# Ranking minibinder variants against a Pacearchaeota acyltransferase

The target is an acyltransferase from Candidatus Pacearchaeota.

Target sequence: MRNFPGNLGLWLRYHLLKKSFKKIGNNVLIWQGIRIKHIDKIEVGDNAQLGYDNHYQASGGLKIGKNTLIGPNVNIWTINHIYSQKNKPITEQGNEKKEVKIGDNCWITSMCFILPGASIPNGCVILPNSVVGVMKIPPNSVISGNPAKIICSRLSLGKFKKYDK

Starting binder: MTKDRRAFKAALIDAFQIMMRMLARAGYSPEELERRKDQTRRFYREILAPYDMADFEEVMREKGVDPEGFKRFLAQ

Folding the sequences together gives this model.
Amino acid sequence: MRNFPGNLGLWLRYHLLKKSFKKIGNNVLIWQGIRIKHIDKIEVGDNAQLGYDNHYQASGGLKIGKNTLIGPNVNIWTINHIYSQKNKPITEQGNEKKEVKIGDNCWITSMCFILPGASIPNGCVILPNSVVGVMKIPPNSVISGNPAKIICSRLSLGKFKKYDK
Amino acid sequence: MTKDRRAFKAALIDAFQIMMRMLARAGYSPEELERRKDQTRRFYREILAPYDMADFEEVMREKGVDPEGFKRFLAQ
């Protein structure tokens, strides 16, 4: 079912999974190969697309805005292991949950890793292979790198309107 | 404007170099490797569609990316 191809696969995944989401809008495309932990803590807005082979660890909560495109091989994590206690093994220090928020009309592109507590406002484009953690991001930013940095405003580029359709 | 466009071009080419290095080193199966190459081609075709390829050639050369090799990769 998770890997069923084509329009039938999209239809099947949406209808079989929609009740499992905390909240899910209309016309959401759920592509093949997506792995989700704690789907009951995920909210997805109208017309969002969840791309191929993504991994969502949503135990801390995950919000995805309307018209947001999430590309393939994206990892979104909402949990960290605590490791700051020098006298304990990492496996004994527990973990910390922090919600990830992705706004409306964003494009999270291939192989990005979104870290716990990241807040990506409306209209942002995250370029491939970016690692985005807690950082202050203006709306409509182009973001890239590991660690991620603000490259420019999307509004300064003039010719991105094909990606906003 | 010009500063932002240069920064954007530079970031796209940096991301391409990282992606290609990862694909060369990762040890993916032939099927998985081809799938990831196709995803990379689709992304670059889409994000570059509003722009003339010549606009990027200067930045590619500065970063050691062969523009003809890049164009051949996208054409596959």

None of these binders has been made or assayed; all structures and binding effects are predictions.

## 1. A15H

The binder's A15, on helix 1, rests against the target's P128. The predicted effect of A15H on binding is strongly unfavorable.

The mutant cannot be placed reliably on the target, so there are no new contacts to interpret. An imidazole ring is probably too much bulk for a space that suits a methyl group. The starting design remains the current lead.

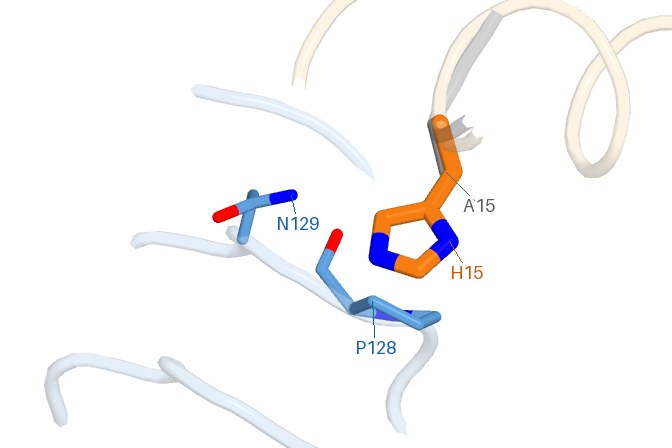
A15H laid onto the earlier design's pose, with the old side chain gray, the new one orange and target residues P128 and N129 blue. Each close-up shows one of several predicted models, with close polar atoms joined by dashes; some don't hold up in repeat predictions, and the text doesn't count them.

## 2. I47Q+A49G

On binder helix 2, I47 lies against the target's W107, while A49 makes no consistent contact. For this mutant, predicted affinity falls relative to the current lead.

Q47 only grazes target W107 and F160, G49 stays out of contact, and binder E46 loses its packing on W107. A polar amide may cover the indole less well than isoleucine does, but glycine also tends to destabilize helices, so either substitution could be responsible. Neither is kept.

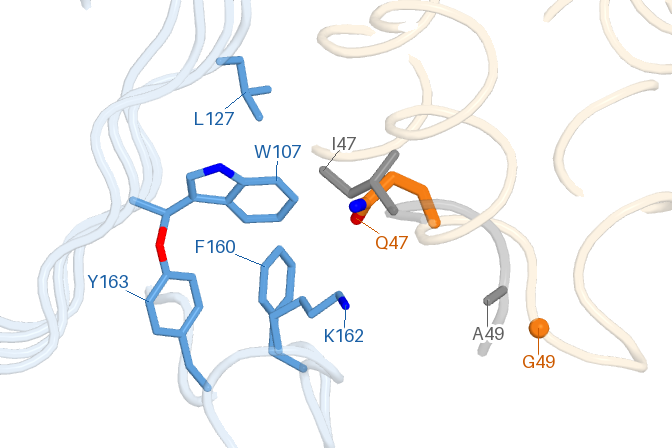
I47Q+A49G with target residues W107, L127, F160, K162 and Y163.

## 3. R36N+F43Y+I47M

Binder R36 hydrogen-bonds to target N73, binder F43 sits among target W107, T109 and P128, and binder I47 also meets W107. With R36N+F43Y+I47M, the binder is expected to hold the target far less firmly.

No dependable bound structure emerges. Altering three contact residues along helix 2 may disrupt that whole face, though the damage cannot be assigned to any one of them. The current lead stands.

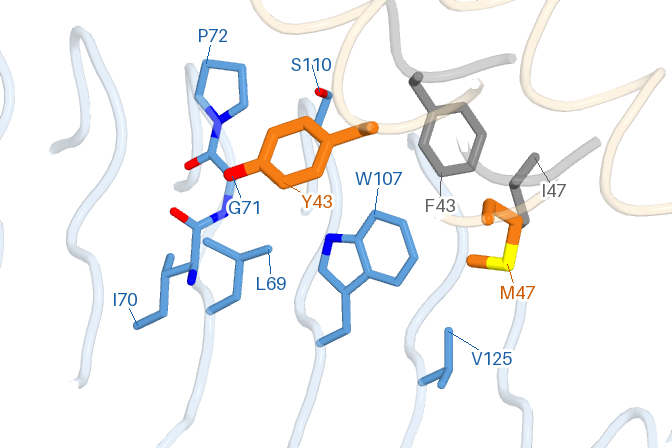
F43Y and I47M with target residues including G71, P72, W107 and S110.

## 4. A15V+F43I

Binder A15 and F43 both touch the target's P128, and F43 also reaches target W107 and T109. The modelled effect of the pair on binding is unfavorable.

V15 still meets P128, but I43 trades all three of phenylalanine's partners for target S110. Binder I47 picks up P128, while binder I18, R36 and Q39 lose contacts with target N129, N73 and P72, respectively. Removing the flat ring plausibly changes how the helices sit, although valine's extra bulk could contribute. Both substitutions are dropped.

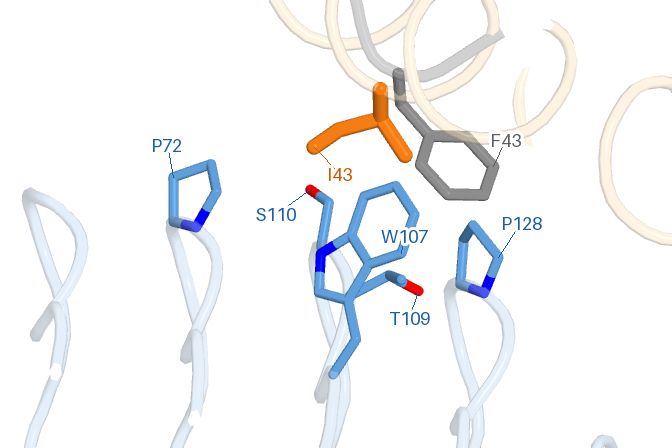
F43I with target residues P72, W107, T109, S110 and P128.

## 5. I18S

The binder's I18, on helix 1, presses its hydrocarbon side chain against the target's N129. For the I18S mutant, computed affinity rises.

S18 hydrogen-bonds to N129, with both backbone and side-chain bonding. Packing also appears between binder M19 and target S110, binder L23 and target M111, and binder R36 and target N73. The likely reason is that a small hydroxyl gives asparagine the polar partner that isoleucine cannot, and may let the helix settle closer. This mutant becomes the current lead.

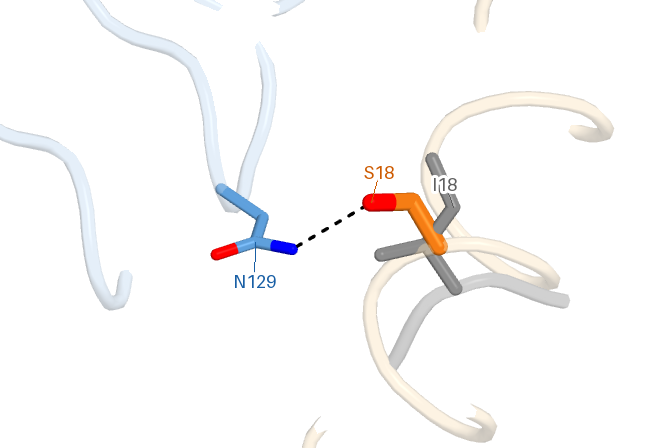
I18S with target residue N129.

## 6. I47L

In the current lead, binder I47 only brushes the target's W107. With I47L, the binder is predicted to grip the target much less firmly.

L47 actually packs against W107, so the contacts do not explain the drop. Leucine and isoleucine differ only in where they branch, a reminder that a conservative substitution need not be a safe one. I47 stays.

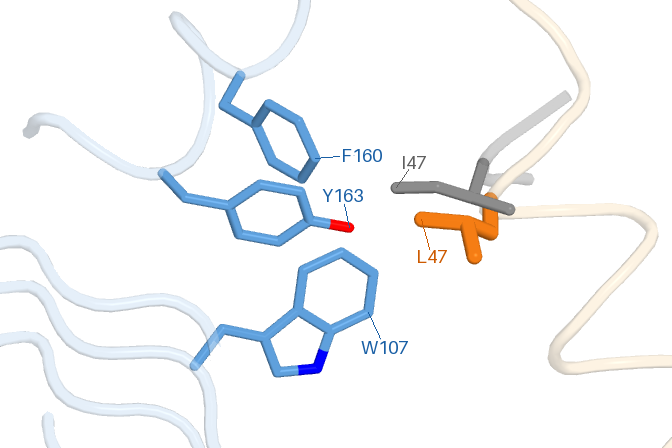
I47L with target residues W107, F160 and Y163.

## 7. D4M+R36H

Binder D4 contacts target C152 and S156, hydrogen-bonding to the serine. Binder R36 hydrogen-bonds to target N73 and lies against both it and target M111. The computed effect of D4M+R36H on binding is very unfavorable.

M4 keeps only the C152 contact, and H36 touches N73 and M111 without a hydrogen bond. Binder Y51 also leaves target F160. Losing polar anchors on both helices is a reasonable explanation, though their separate costs are unknown. Neither substitution carries forward.

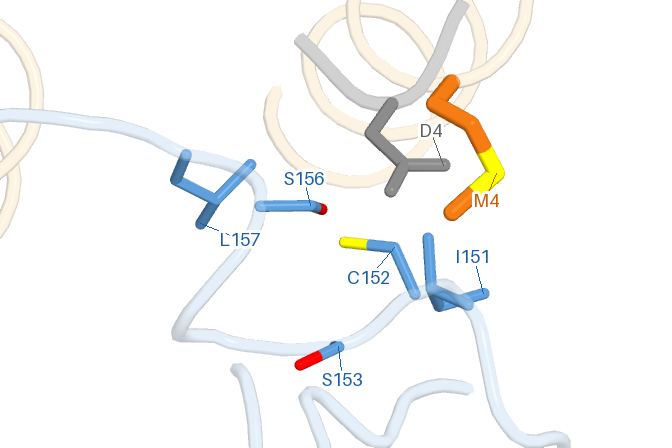
D4M with target residues I151, C152, S153, S156 and L157.

## 8. L12I+E46D

Binder L12 rests on the target's L127, and binder E46 on the target's W107. Here, predicted affinity falls below that of the current lead.

I12 retains L127, but D46 hardly reaches W107, and a new contact between binder F8 and target F160 does not compensate. Aspartate is one methylene shorter than glutamate and probably covers less of the indole, although the altered branching at binder position 12 may matter too. The pair is set aside.

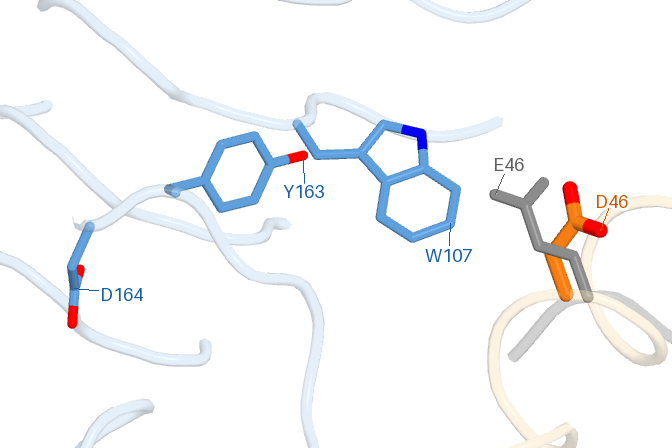
E46D with target residues W107, Y163 and D164.

## 9. R36K+F43Y

Binder R36 engages target N73 and M111, while binder F43 occupies the patch formed by target W107, T109 and P128. With R36K+F43Y, the modelled hold on the target is far weaker.

K36 preserves the N73 hydrogen bond and the M111 contact. Y43 keeps W107 and T109 and adds target G71, P72 and S110, leaving P128 to binder Y44. The added hydroxyl may push the ring out of its preferred position, or lysine may be an incomplete stand-in for arginine. Extra contacts evidently need not mean a better fit, and the current lead is unchanged.

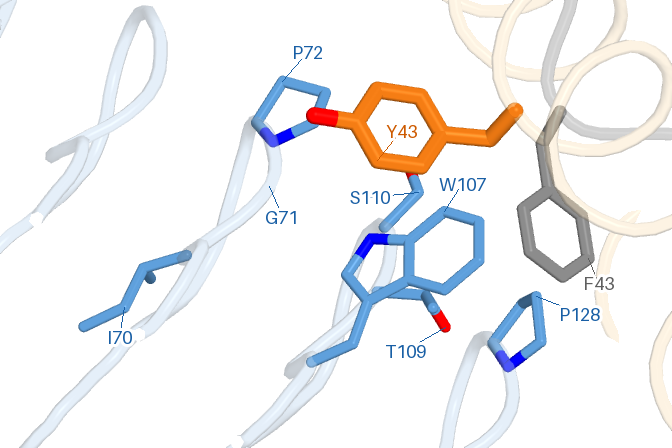
F43Y with target residues including G71, P72, W107, T109, S110 and P128.

## 10. R5E+Q39D

Binder R5 lies against target L157 and hydrogen-bonds to its backbone. Binder Q39 touches target P72 and hydrogen-bonds to target N73. The predicted effect of R5E+Q39D on binding is favorable.

E5 makes only glancing contact with L157. D39 keeps P72 and N73 and adds packing and a hydrogen bond with target Y52, which also bonds to binder R42. Binder F8 and I47 gain target F160, while binder M19, L23 and Y51 each lose a contact. A carboxylate is a good acceptor for a tyrosine hydroxyl, which could explain the gain, but neither substitution is tried alone. Both enter the current lead alongside I18S.

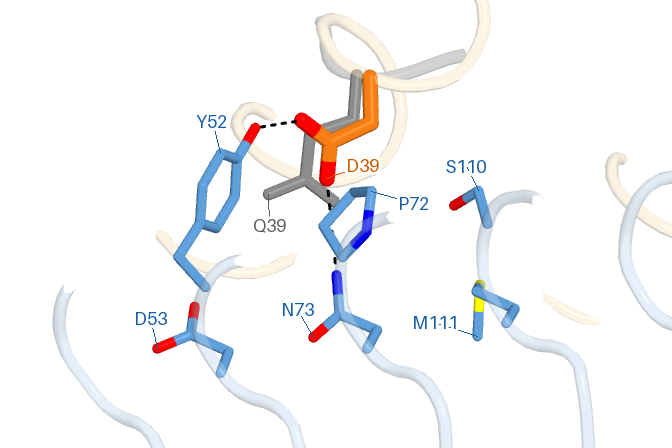
Q39D with target residues including Y52, D53, P72 and N73.

## 11. F43W

Binder F43 still nestles among target W107, T109 and P128. For F43W, expected affinity falls.

W43 keeps those partners and adds target L127, but binder D39 loses its contacts with target P72 and N73, and binder R36 leaves target M111. The larger ring may nudge the rest of helix 2 out of place, suggesting that this site is sensitive to shape as well as hydrophobicity. F43 is retained.

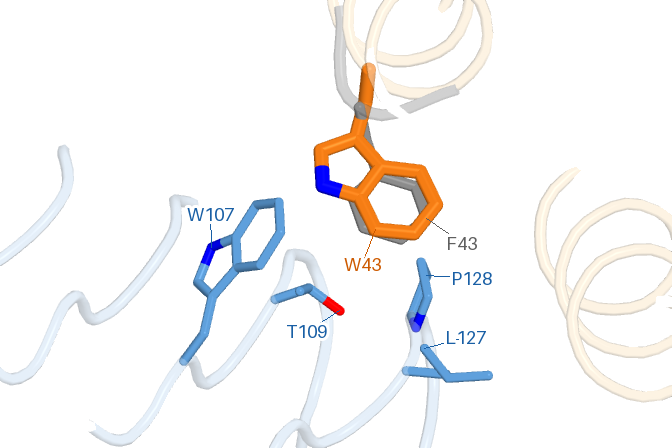
F43W with target residues W107, T109, L127 and P128.

## 12. Y28L+Y51F+K71R

In the binder's loops, Y28 skims target M111 and Y51 rests on target K159. Binder K71, on helix 4, has no lasting target contact. With all three substitutions, the binder is predicted to hold about as firmly as before.

L28 and R71 make no consistent contact, and F51 just grazes target L157. These positions seem peripheral. The hydrogen bonds from binder D39 to target N73 and from binder R42 to target Y52 also disappear, so they may be dispensable. The current lead stays.

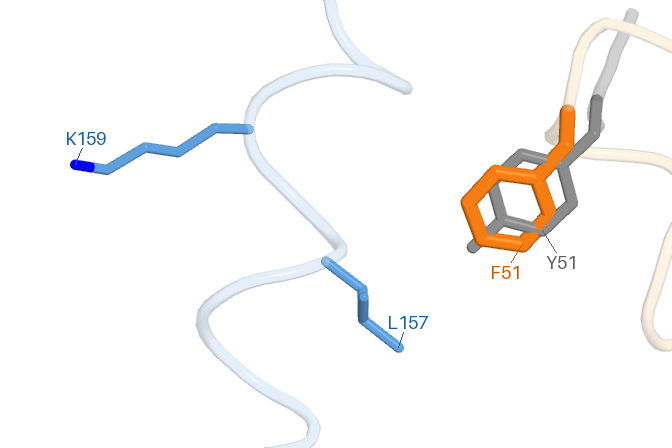
Y51F with target residues L157 and K159.

## 13. Y28W

Binder Y28 has only a marginal contact with the target's M111. The computed effect of Y28W on binding is essentially neutral.

W28 packs against M111, binder M19 reaches target P128, and binder R36 forms a salt bridge with target D53. The contacts do not explain the lack of benefit, though interactions from a loop at the rim may simply be worth little. The substitution is not adopted.

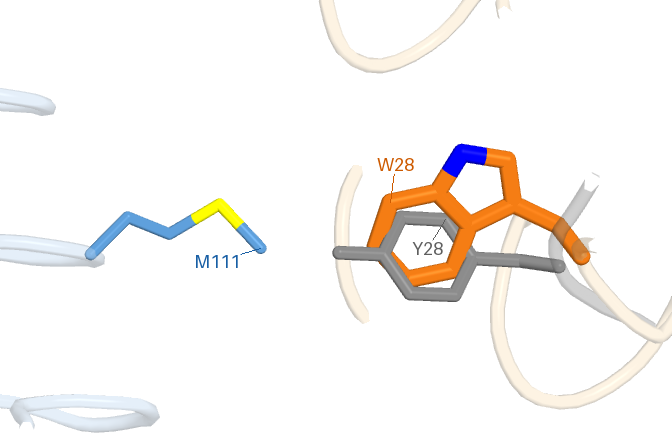
Y28W with target residue M111.

## 14. A11T+Y28I

Binder A11 faces I151 on a target strand, and binder Y28 lightly touches target M111. For this mutant, modelled affinity falls sharply.

T11 contacts both I151 and target L127, while I28 has no stable partner. Binder R36 and D39 lose the same contacts as in mutant 12. Since binder position 28 tolerates leucine and tryptophan, suspicion falls on the branched, polar threonine crowding a hydrophobic spot, though it is not tried alone. Both substitutions are discarded.

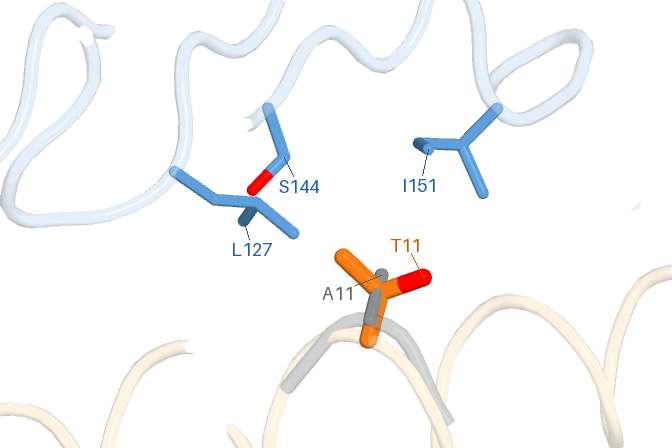
A11T with target residues L127, S144 and I151.

## 15. M19T+M22T+E46F

Binder M19 and M22 both lean on target M111. Binder E46 contacts target W107 and K162, forming a salt bridge with the lysine. With M19T+M22T+E46F, the binder is expected to hold the target more firmly.

Both threonines keep M111, and T22 adds a hydrogen bond to target N129. Binder L23 gains M111 as binder R36 loses it. F46 gives up the salt bridge but packs against target W107, K162 and Y163. Broader aromatic packing and another hydroxyl partner for N129 could each help, and their shares cannot be separated. All three substitutions are kept.

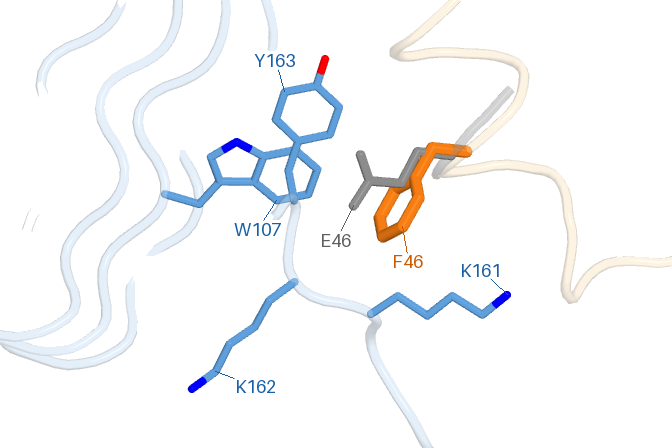
E46F with target residues W107, K161, K162 and Y163.

## What the predictions favor

The best design overall is mutant 15, which carries R5E+I18S+M19T+M22T+Q39D+E46F. It is predicted to bind far better than the start, with a confidently modelled interface.

Final binder: MTKDERAFKAALIDAFQSTMRTLARAGYSPEELERRKDDTRRFYRFILAPYDMADFEEVMREKGVDPEGFKRFLAQ

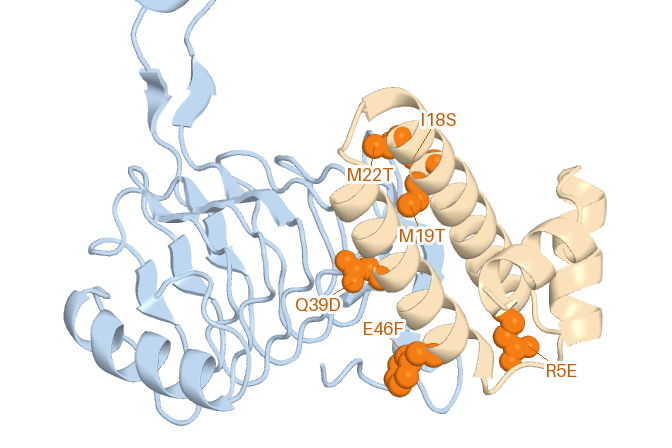
The final complex, with the target pale blue, the binder pale orange and side chains that differ from the start as orange spheres.

On binder helix 1, the predictions favor a hydrogen-bond acceptor at position 4 for target S156, followed by hydrophobic F8, A11 and L12 against the target's L127, V142, I151, L157 and F160. Further along, the small hydroxyl side chains of binder S18 and T22 suit target N129, while binder T19, T22 and L23 cover target M111.

On helix 2, they favor a polar stretch followed by a hydrophobic one. Binder R35, R36 and D39 pair with target D53, N73 and Y52, respectively. Binder F43, F46 and I47 then surround target W107, with F43 also covering target T109 and P128.

The clearest things to avoid, judging by single substitutions in the binder, are histidine at 15, tryptophan at 43 and leucine at 47. Combined substitutions also argue, less directly, against enlarging A11, shortening the side chain at 46, replacing D4 or R36, or putting tyrosine or isoleucine at 43. The changes tried at binder positions 28, 51 and 71 offer no predicted gain.